The starting design was an 86-residue minibinder that laid two helices against its target, an IraD/Gp25-like domain-containing protein from Pseudomonadota. All structures and changes in binding described here were computed, and none was checked by experiment.

Target sequence: MTLGMNVTTGTAIADLEDHVRQSIADIITTPIGSRVMRREYGSLVPDLIDQPLNRTTVLRLYAATAAAIMRWEPRVKIAGIQMGFNAPAGATVEVKCSLLDADLTITVPVGSTA

Starting binder sequence: MSEKALKKVLKLFDKHENNIPVDRSKELYDLFQEYNSKLYKIMQKIIKNAKKGDEKEGKKLMKKIEKNEEDFFKKLEKSVKKILSQ

The binder's first helix set Leu6, Leu10 and Phe13 against a target helix bearing Leu59, Arg60 and several alanines. Its second helix met the same target helix through Tyr29, Phe32 and Leu39, and reached the adjoining loop and strand through Gln33, Tyr40, Met43 and Gln44. Each design was made by swapping residues in the best binder so far, called the template, and was compared with it. Residues below belong to the binder unless assigned to the target.

## Design 1: p.Tyr40Ile

Tyr40, in the second helix, rested against target Met70, Val76 and Lys77. Following p.Tyr40Ile, the complex was predicted to be less stable. No reliable pose emerged, but a short, branched side chain probably could not cover the surface spanned by the aromatic ring.

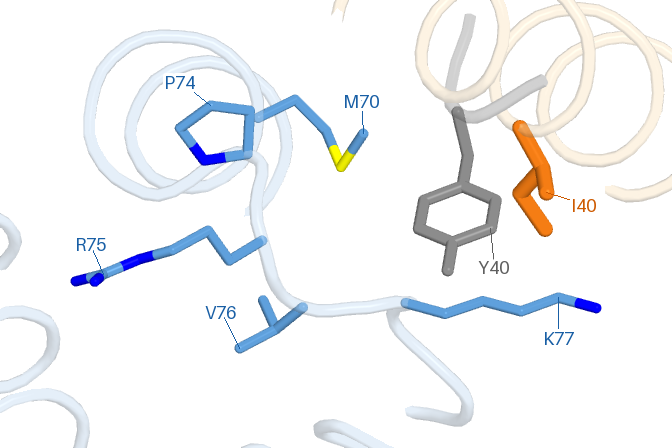
The p.Tyr40Ile swap laid onto the template's pose, with the old side chain in gray, the new one in orange and target Met70 and Pro74 to Lys77 in blue. Here and below, any dashes link polar atoms that lie close in one sampled model; the text counts only contacts that most of the models share.

## Design 2: p.Met1Leu/p.Leu6Phe

The terminal Met1 touched target Ala67, while Leu6 lay on target Leu44, Ala63, Ala64 and Ala67. Variant p.Met1Leu/p.Leu6Phe was modelled as a compromised binder and could not be placed with confidence. Phenylalanine may have been too bulky for the alanine patch, although either swap could have been responsible.

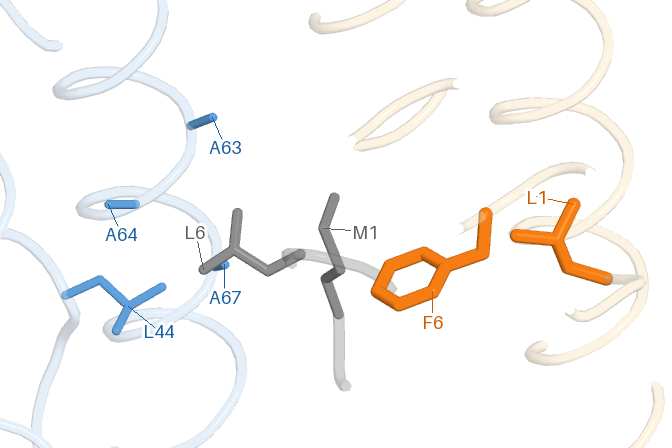
The p.Met1Leu/p.Leu6Phe swaps laid onto the template's pose, near target Leu44, Ala63, Ala64 and Ala67.

## Design 3: p.Val22Trp

The p.Val22Trp swap enlarged a second-helix residue that only grazed target Arg55. The predicted grip on the target loosened. The pose was uncertain, so crowding by the large indole ring remained only a plausible explanation.

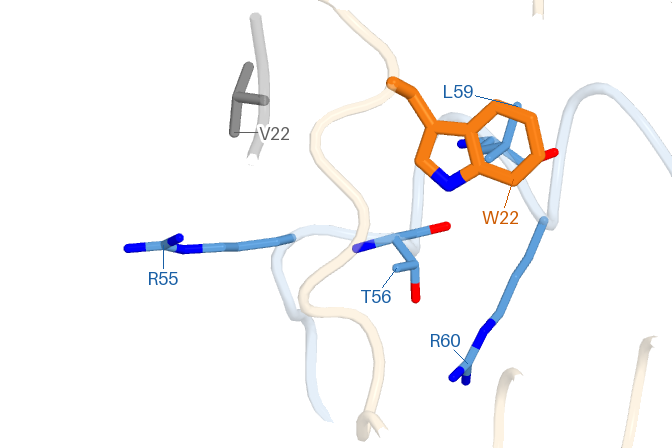
The p.Val22Trp swap overlaid on the template's pose, near target Arg55, Thr56, Leu59 and Arg60.

## Design 4: p.Met1His/p.Leu6Met

Met1 and Leu6 both met target Ala67, with Leu6 also covering target Leu44, Ala63 and Ala64. After p.Met1His/p.Leu6Met, the computed stability of the complex fell, and no dependable pose was found. A more polar histidine or a more flexible methionine might suit this nonpolar patch poorly, but their effects were not separated.

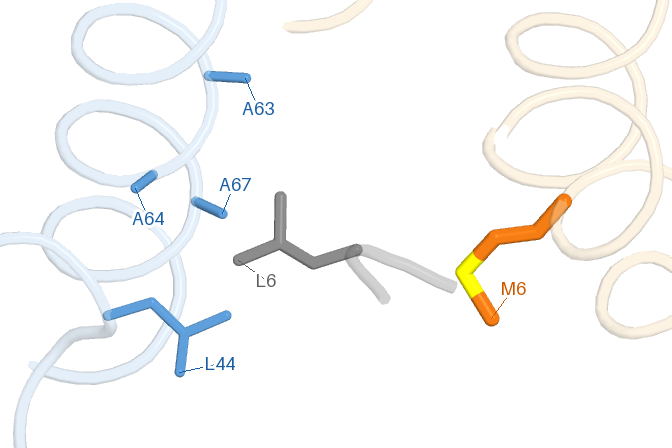
The p.Leu6Met swap overlaid on the template's pose, near target Leu44, Ala63, Ala64 and Ala67.

## Design 5: p.Leu10Lys

Leu10, in the first helix, leaned on target Leu48 and Arg60. Variant p.Leu10Lys was predicted to be a poorer binder, and its placement was unresolved. The swap probably replaced useful hydrophobic packing with a positive charge beside the target's arginine.

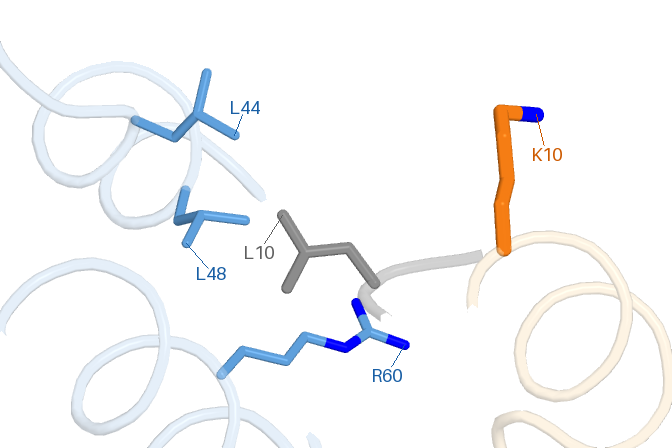
The p.Leu10Lys swap laid onto the template's pose, near target Leu44, Leu48 and Arg60.

## Design 6: p.Leu39His

The second helix was altered by p.Leu39His where leucine contacted target Met70. The predicted grip tightened greatly, and this design became the template. His39 kept the contact, and Tyr35 now joined it on the same methionine. Aromatic rings often associate favorably with methionine sulfur, which may explain the gain.

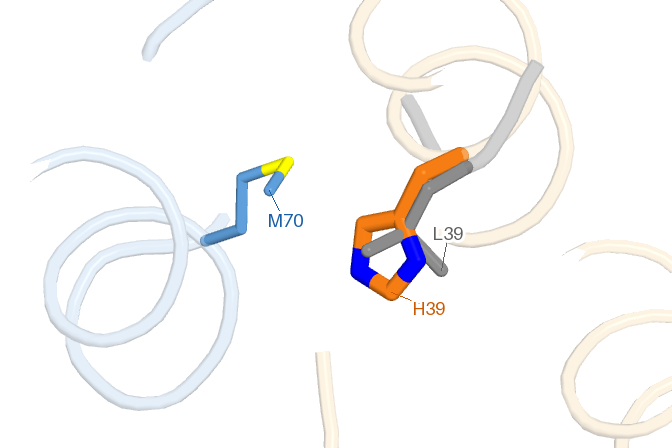
The p.Leu39His swap beside target Met70.

## Design 7: p.Phe32Val

Phe32, in the second helix, sat against target Tyr62 and Ala63. Following p.Phe32Val, the modelled complex was far less stable and had no trustworthy pose. Valine was probably too short to fill this central space, and its branched shape also tends to disfavor helices.

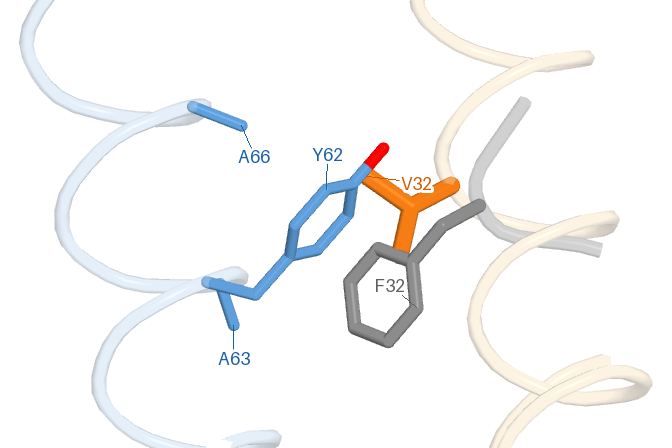
The p.Phe32Val swap with target Tyr62, Ala63 and Ala66.

## Design 8: p.Glu17Gly/p.Tyr40Trp

In the template, first-helix Glu17 hydrogen-bonded to target Asn54, and Tyr40 lay against target Val76 and Lys77. Variant p.Glu17Gly/p.Tyr40Trp behaved in the prediction as an improved binder, and both swaps were carried forward.

Trp40 hydrogen-bonded to the backbone of target Arg75 and Val76 and still met target Lys77, whereas Gly17 hardly reached the target. Asn18 now touched target Asn54, and the backbones of Leu10 and Phe13 gained hydrogen bonds to target Arg60 and Thr56, respectively. Asp14 lost its salt bridge to target Arg60, while Leu6 and Leu28 left target Leu44 and Leu59. The indole may have fitted the target loop better, or glycine may have let the first helix resettle, so neither could be credited alone.

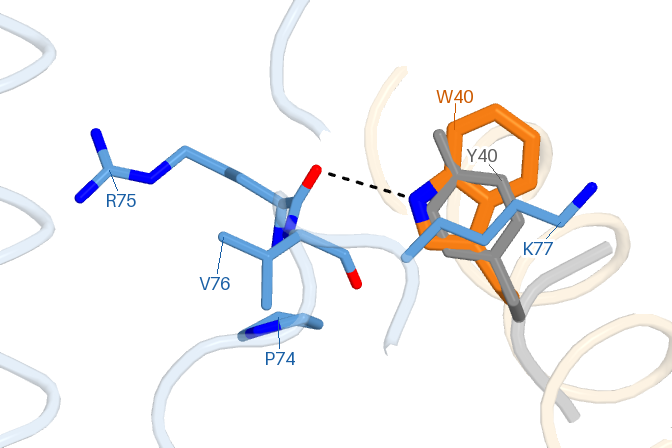
The p.Tyr40Trp swap with target Pro74, Arg75, Val76 and Lys77.

## Design 9: p.Phe13Met

The p.Phe13Met swap changed a first-helix residue whose ring covered target Leu59 and Arg60 and whose backbone bonded to target Thr56. The computed grip loosened sharply. Met13 retained the packing but not the hydrogen bond, and Leu10 and Asn18 also lost backbone bonds, although Leu6 regained target Leu44. The rigid ring had probably held the helix in position for those bonds.

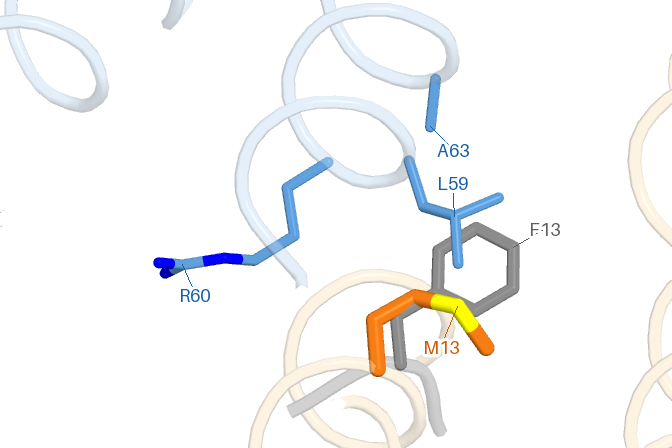
The p.Phe13Met swap with target Leu59, Arg60 and Ala63.

## Design 10: p.Pro21Gln/p.Ser37Tyr

Pro21, between the helices, brushed target Arg55, and second-helix Ser37 just reached target Lys77. With p.Pro21Gln/p.Ser37Tyr, the complex was expected to be much less stable. Both new side chains packed more fully on those partners and the Asp14 salt bridge returned, but Leu10 and Phe13 lost their backbone bonds to the target. Either a slacker loop without proline or the bulk of tyrosine might have shifted the binder.

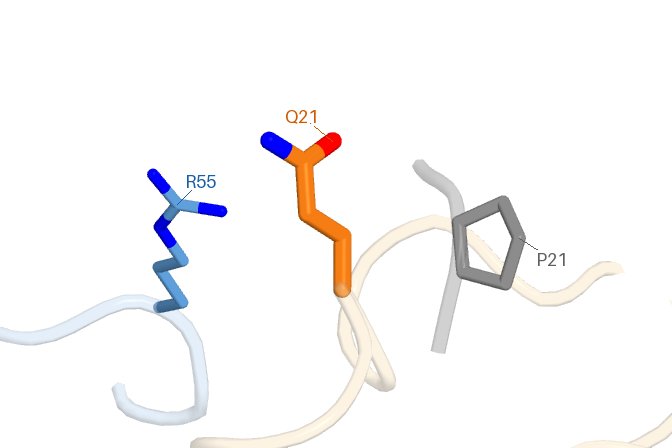
The p.Pro21Gln swap beside target Arg55.

## Design 11: p.Leu6Tyr

Leu6 of the template covered target Ala63, Ala64 and Ala67. Variant p.Leu6Tyr was modelled as a severely compromised binder with no well-defined pose. Alanines let helices approach closely, and the gap here probably could not hold a large ring with a polar tip.

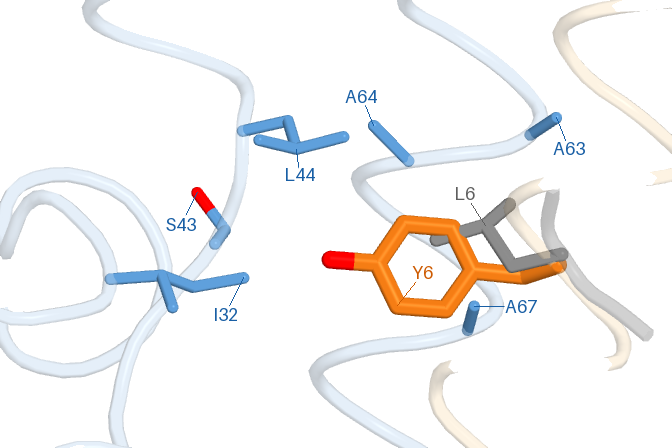
The p.Leu6Tyr swap with target Ile32, Ser43, Leu44, Ala63, Ala64 and Ala67.

## Design 12: p.Trp40Arg

The binder was altered by p.Trp40Arg where tryptophan bonded to the backbone of target Arg75 and Val76 and rested on target Lys77. Its predicted grip became far looser. Arg40 still touched that lysine and bonded to the backbone of target Pro74 and Val76. However, Gln33, His39 and Met43 lost contacts with target Ile78, Met70 and Pro74, respectively. Hydrogen bonding apparently could not replace an aromatic face, particularly with a positive charge placed near basic target residues.

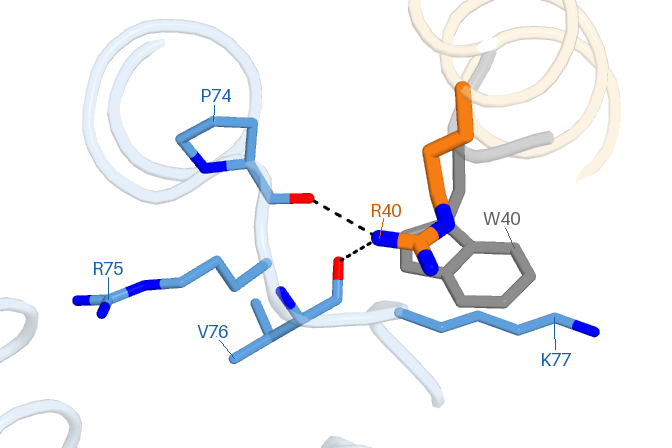
The p.Trp40Arg swap with target Pro74, Arg75, Val76 and Lys77.

## Design 13: p.Ile20Asp

Ile20, in the connecting loop, hydrogen-bonded through its backbone to target Arg55. Following p.Ile20Asp, the computed stability dropped steeply, and the binder could not be reliably positioned. Although aspartate can pair with arginine, the hydrophobic isoleucine may have been needed to shape the loop.

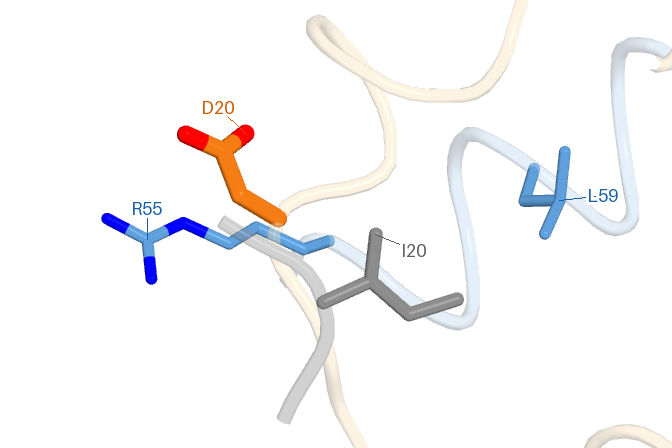
The p.Ile20Asp swap with target Arg55 and Leu59.

## Design 14: p.Met1Glu

Met1 lay on target Ala67, just ahead of the first helix. Variant p.Met1Glu was predicted to be a much weaker binder, with an uncertain pose. A carboxylate probably gained nothing from this nonpolar surface to repay the cost of shedding water.

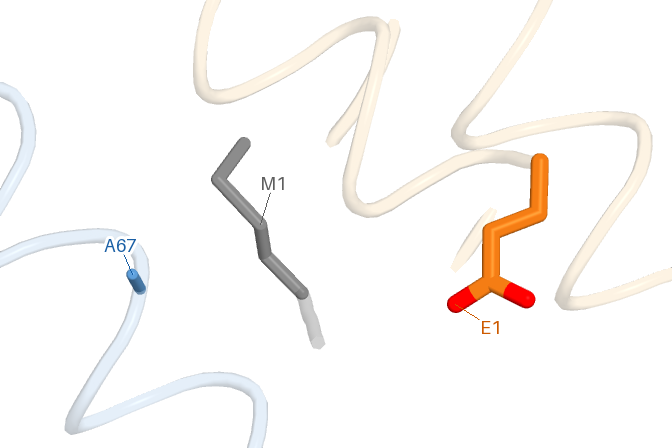
The p.Met1Glu swap laid onto the template's pose, beside target Ala67.

## Design 15: p.Val22Leu

The p.Val22Leu swap lengthened a side chain that by now rested on target Arg55. The modelled grip stayed about as it was, and the template was kept. Leu22 made the same contact, suggesting room for a modest aliphatic extension, though tryptophan had fared poorly in the starting design.

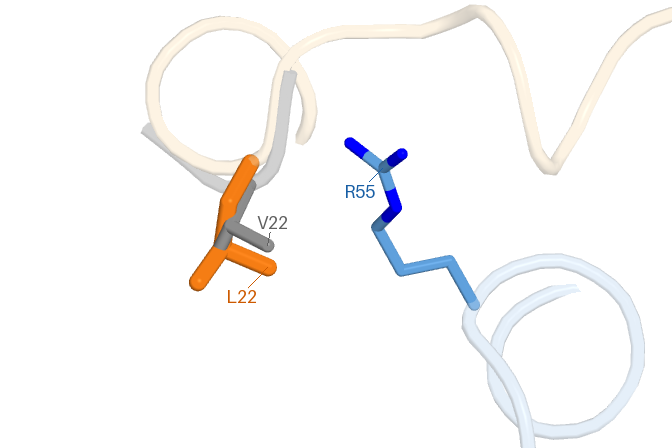
The p.Val22Leu swap beside target Arg55.

## Design 16: p.Phe32Leu

Phe32 bridged target Tyr62 and Ala63. After p.Phe32Leu, the complex was predicted to be less stable. Leu32 reached only the tyrosine, and Asn18 lost a bond to the backbone of target Arg55, although Leu28 regained target Leu59. The penalty was milder than for valine, consistent with leucine filling more of the space left by the ring.

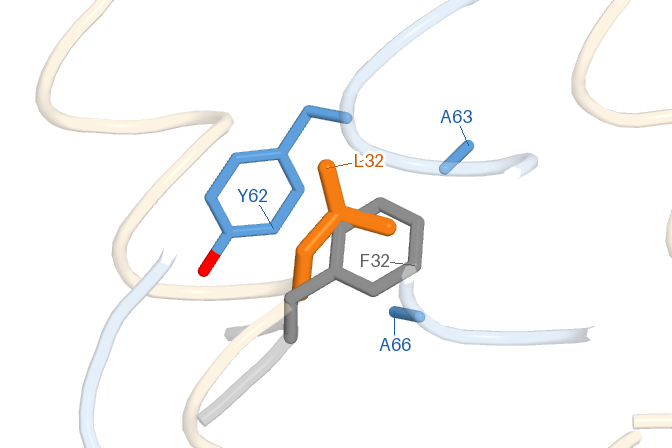
The p.Phe32Leu swap with target Tyr62, Ala63 and Ala66.

## Design 17: p.Gln33Leu

Gln33, in the second helix, hydrogen-bonded to the backbone of target Ile78 and touched target Ala79. Variant p.Gln33Leu was computed to be an improved binder and became the template. Leu33 packed against both strand residues, while Trp40 lost its bond to target Val76. Nonpolar contact here seemed to outweigh the hydrogen bonds given up.

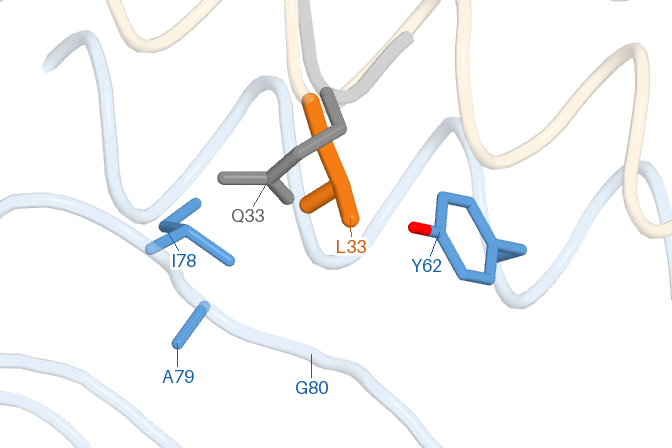
The p.Gln33Leu swap with target Tyr62, Ile78, Ala79 and Gly80.

## The resulting binder and the target's preferences

Design 17 was the best overall. It carried p.Glu17Gly/p.Gln33Leu/p.Leu39His/p.Tyr40Trp, had a confidently modelled interface and was predicted to bind far better than the starting design.

Final binder sequence: MSEKALKKVLKLFDKHGNNIPVDRSKELYDLFLEYNSKHWKIMQKIIKNAKKGDEKEGKKLMKKIEKNEEDFFKKLEKSVKKILSQ

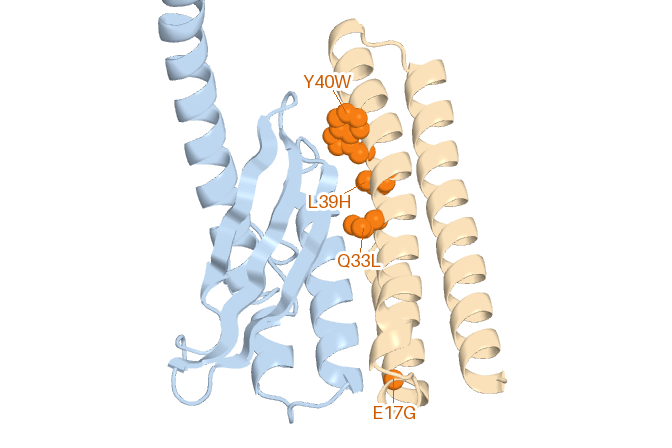
The final complex, with the target in pale blue, the binder in pale orange and the side chains that differ from the start as orange spheres.

Along the target helix, the predictions favored nonpolar side chains of well-matched size: Met1 and Leu6 on the alanine patch, Leu10 on target Arg60, and the rings of Phe13 and Phe32 across target Leu59 to Ala63. Histidine was strongly preferred to leucine at position 39, beside target Met70. The target's loop and strand favored leucine at 33 and an aromatic residue at 40, although tryptophan's advantage over tyrosine was seen only together with Gly17. Near target Arg55 and Thr56, Asn18 and the backbone of Ile20 supplied hydrogen bonds, and position 22 accepted valine or leucine.

The predictions disfavored the charges tried at positions 1, 10, 20 and 40, bulky rings at 6 and 22, loss of the rings at 13, 32 and 40, and the paired swaps at 21 and 37. Overall, they favored side chains that fitted their own site while leaving neighboring contacts well seated, and an added contact or salt bridge did not by itself signal a better design.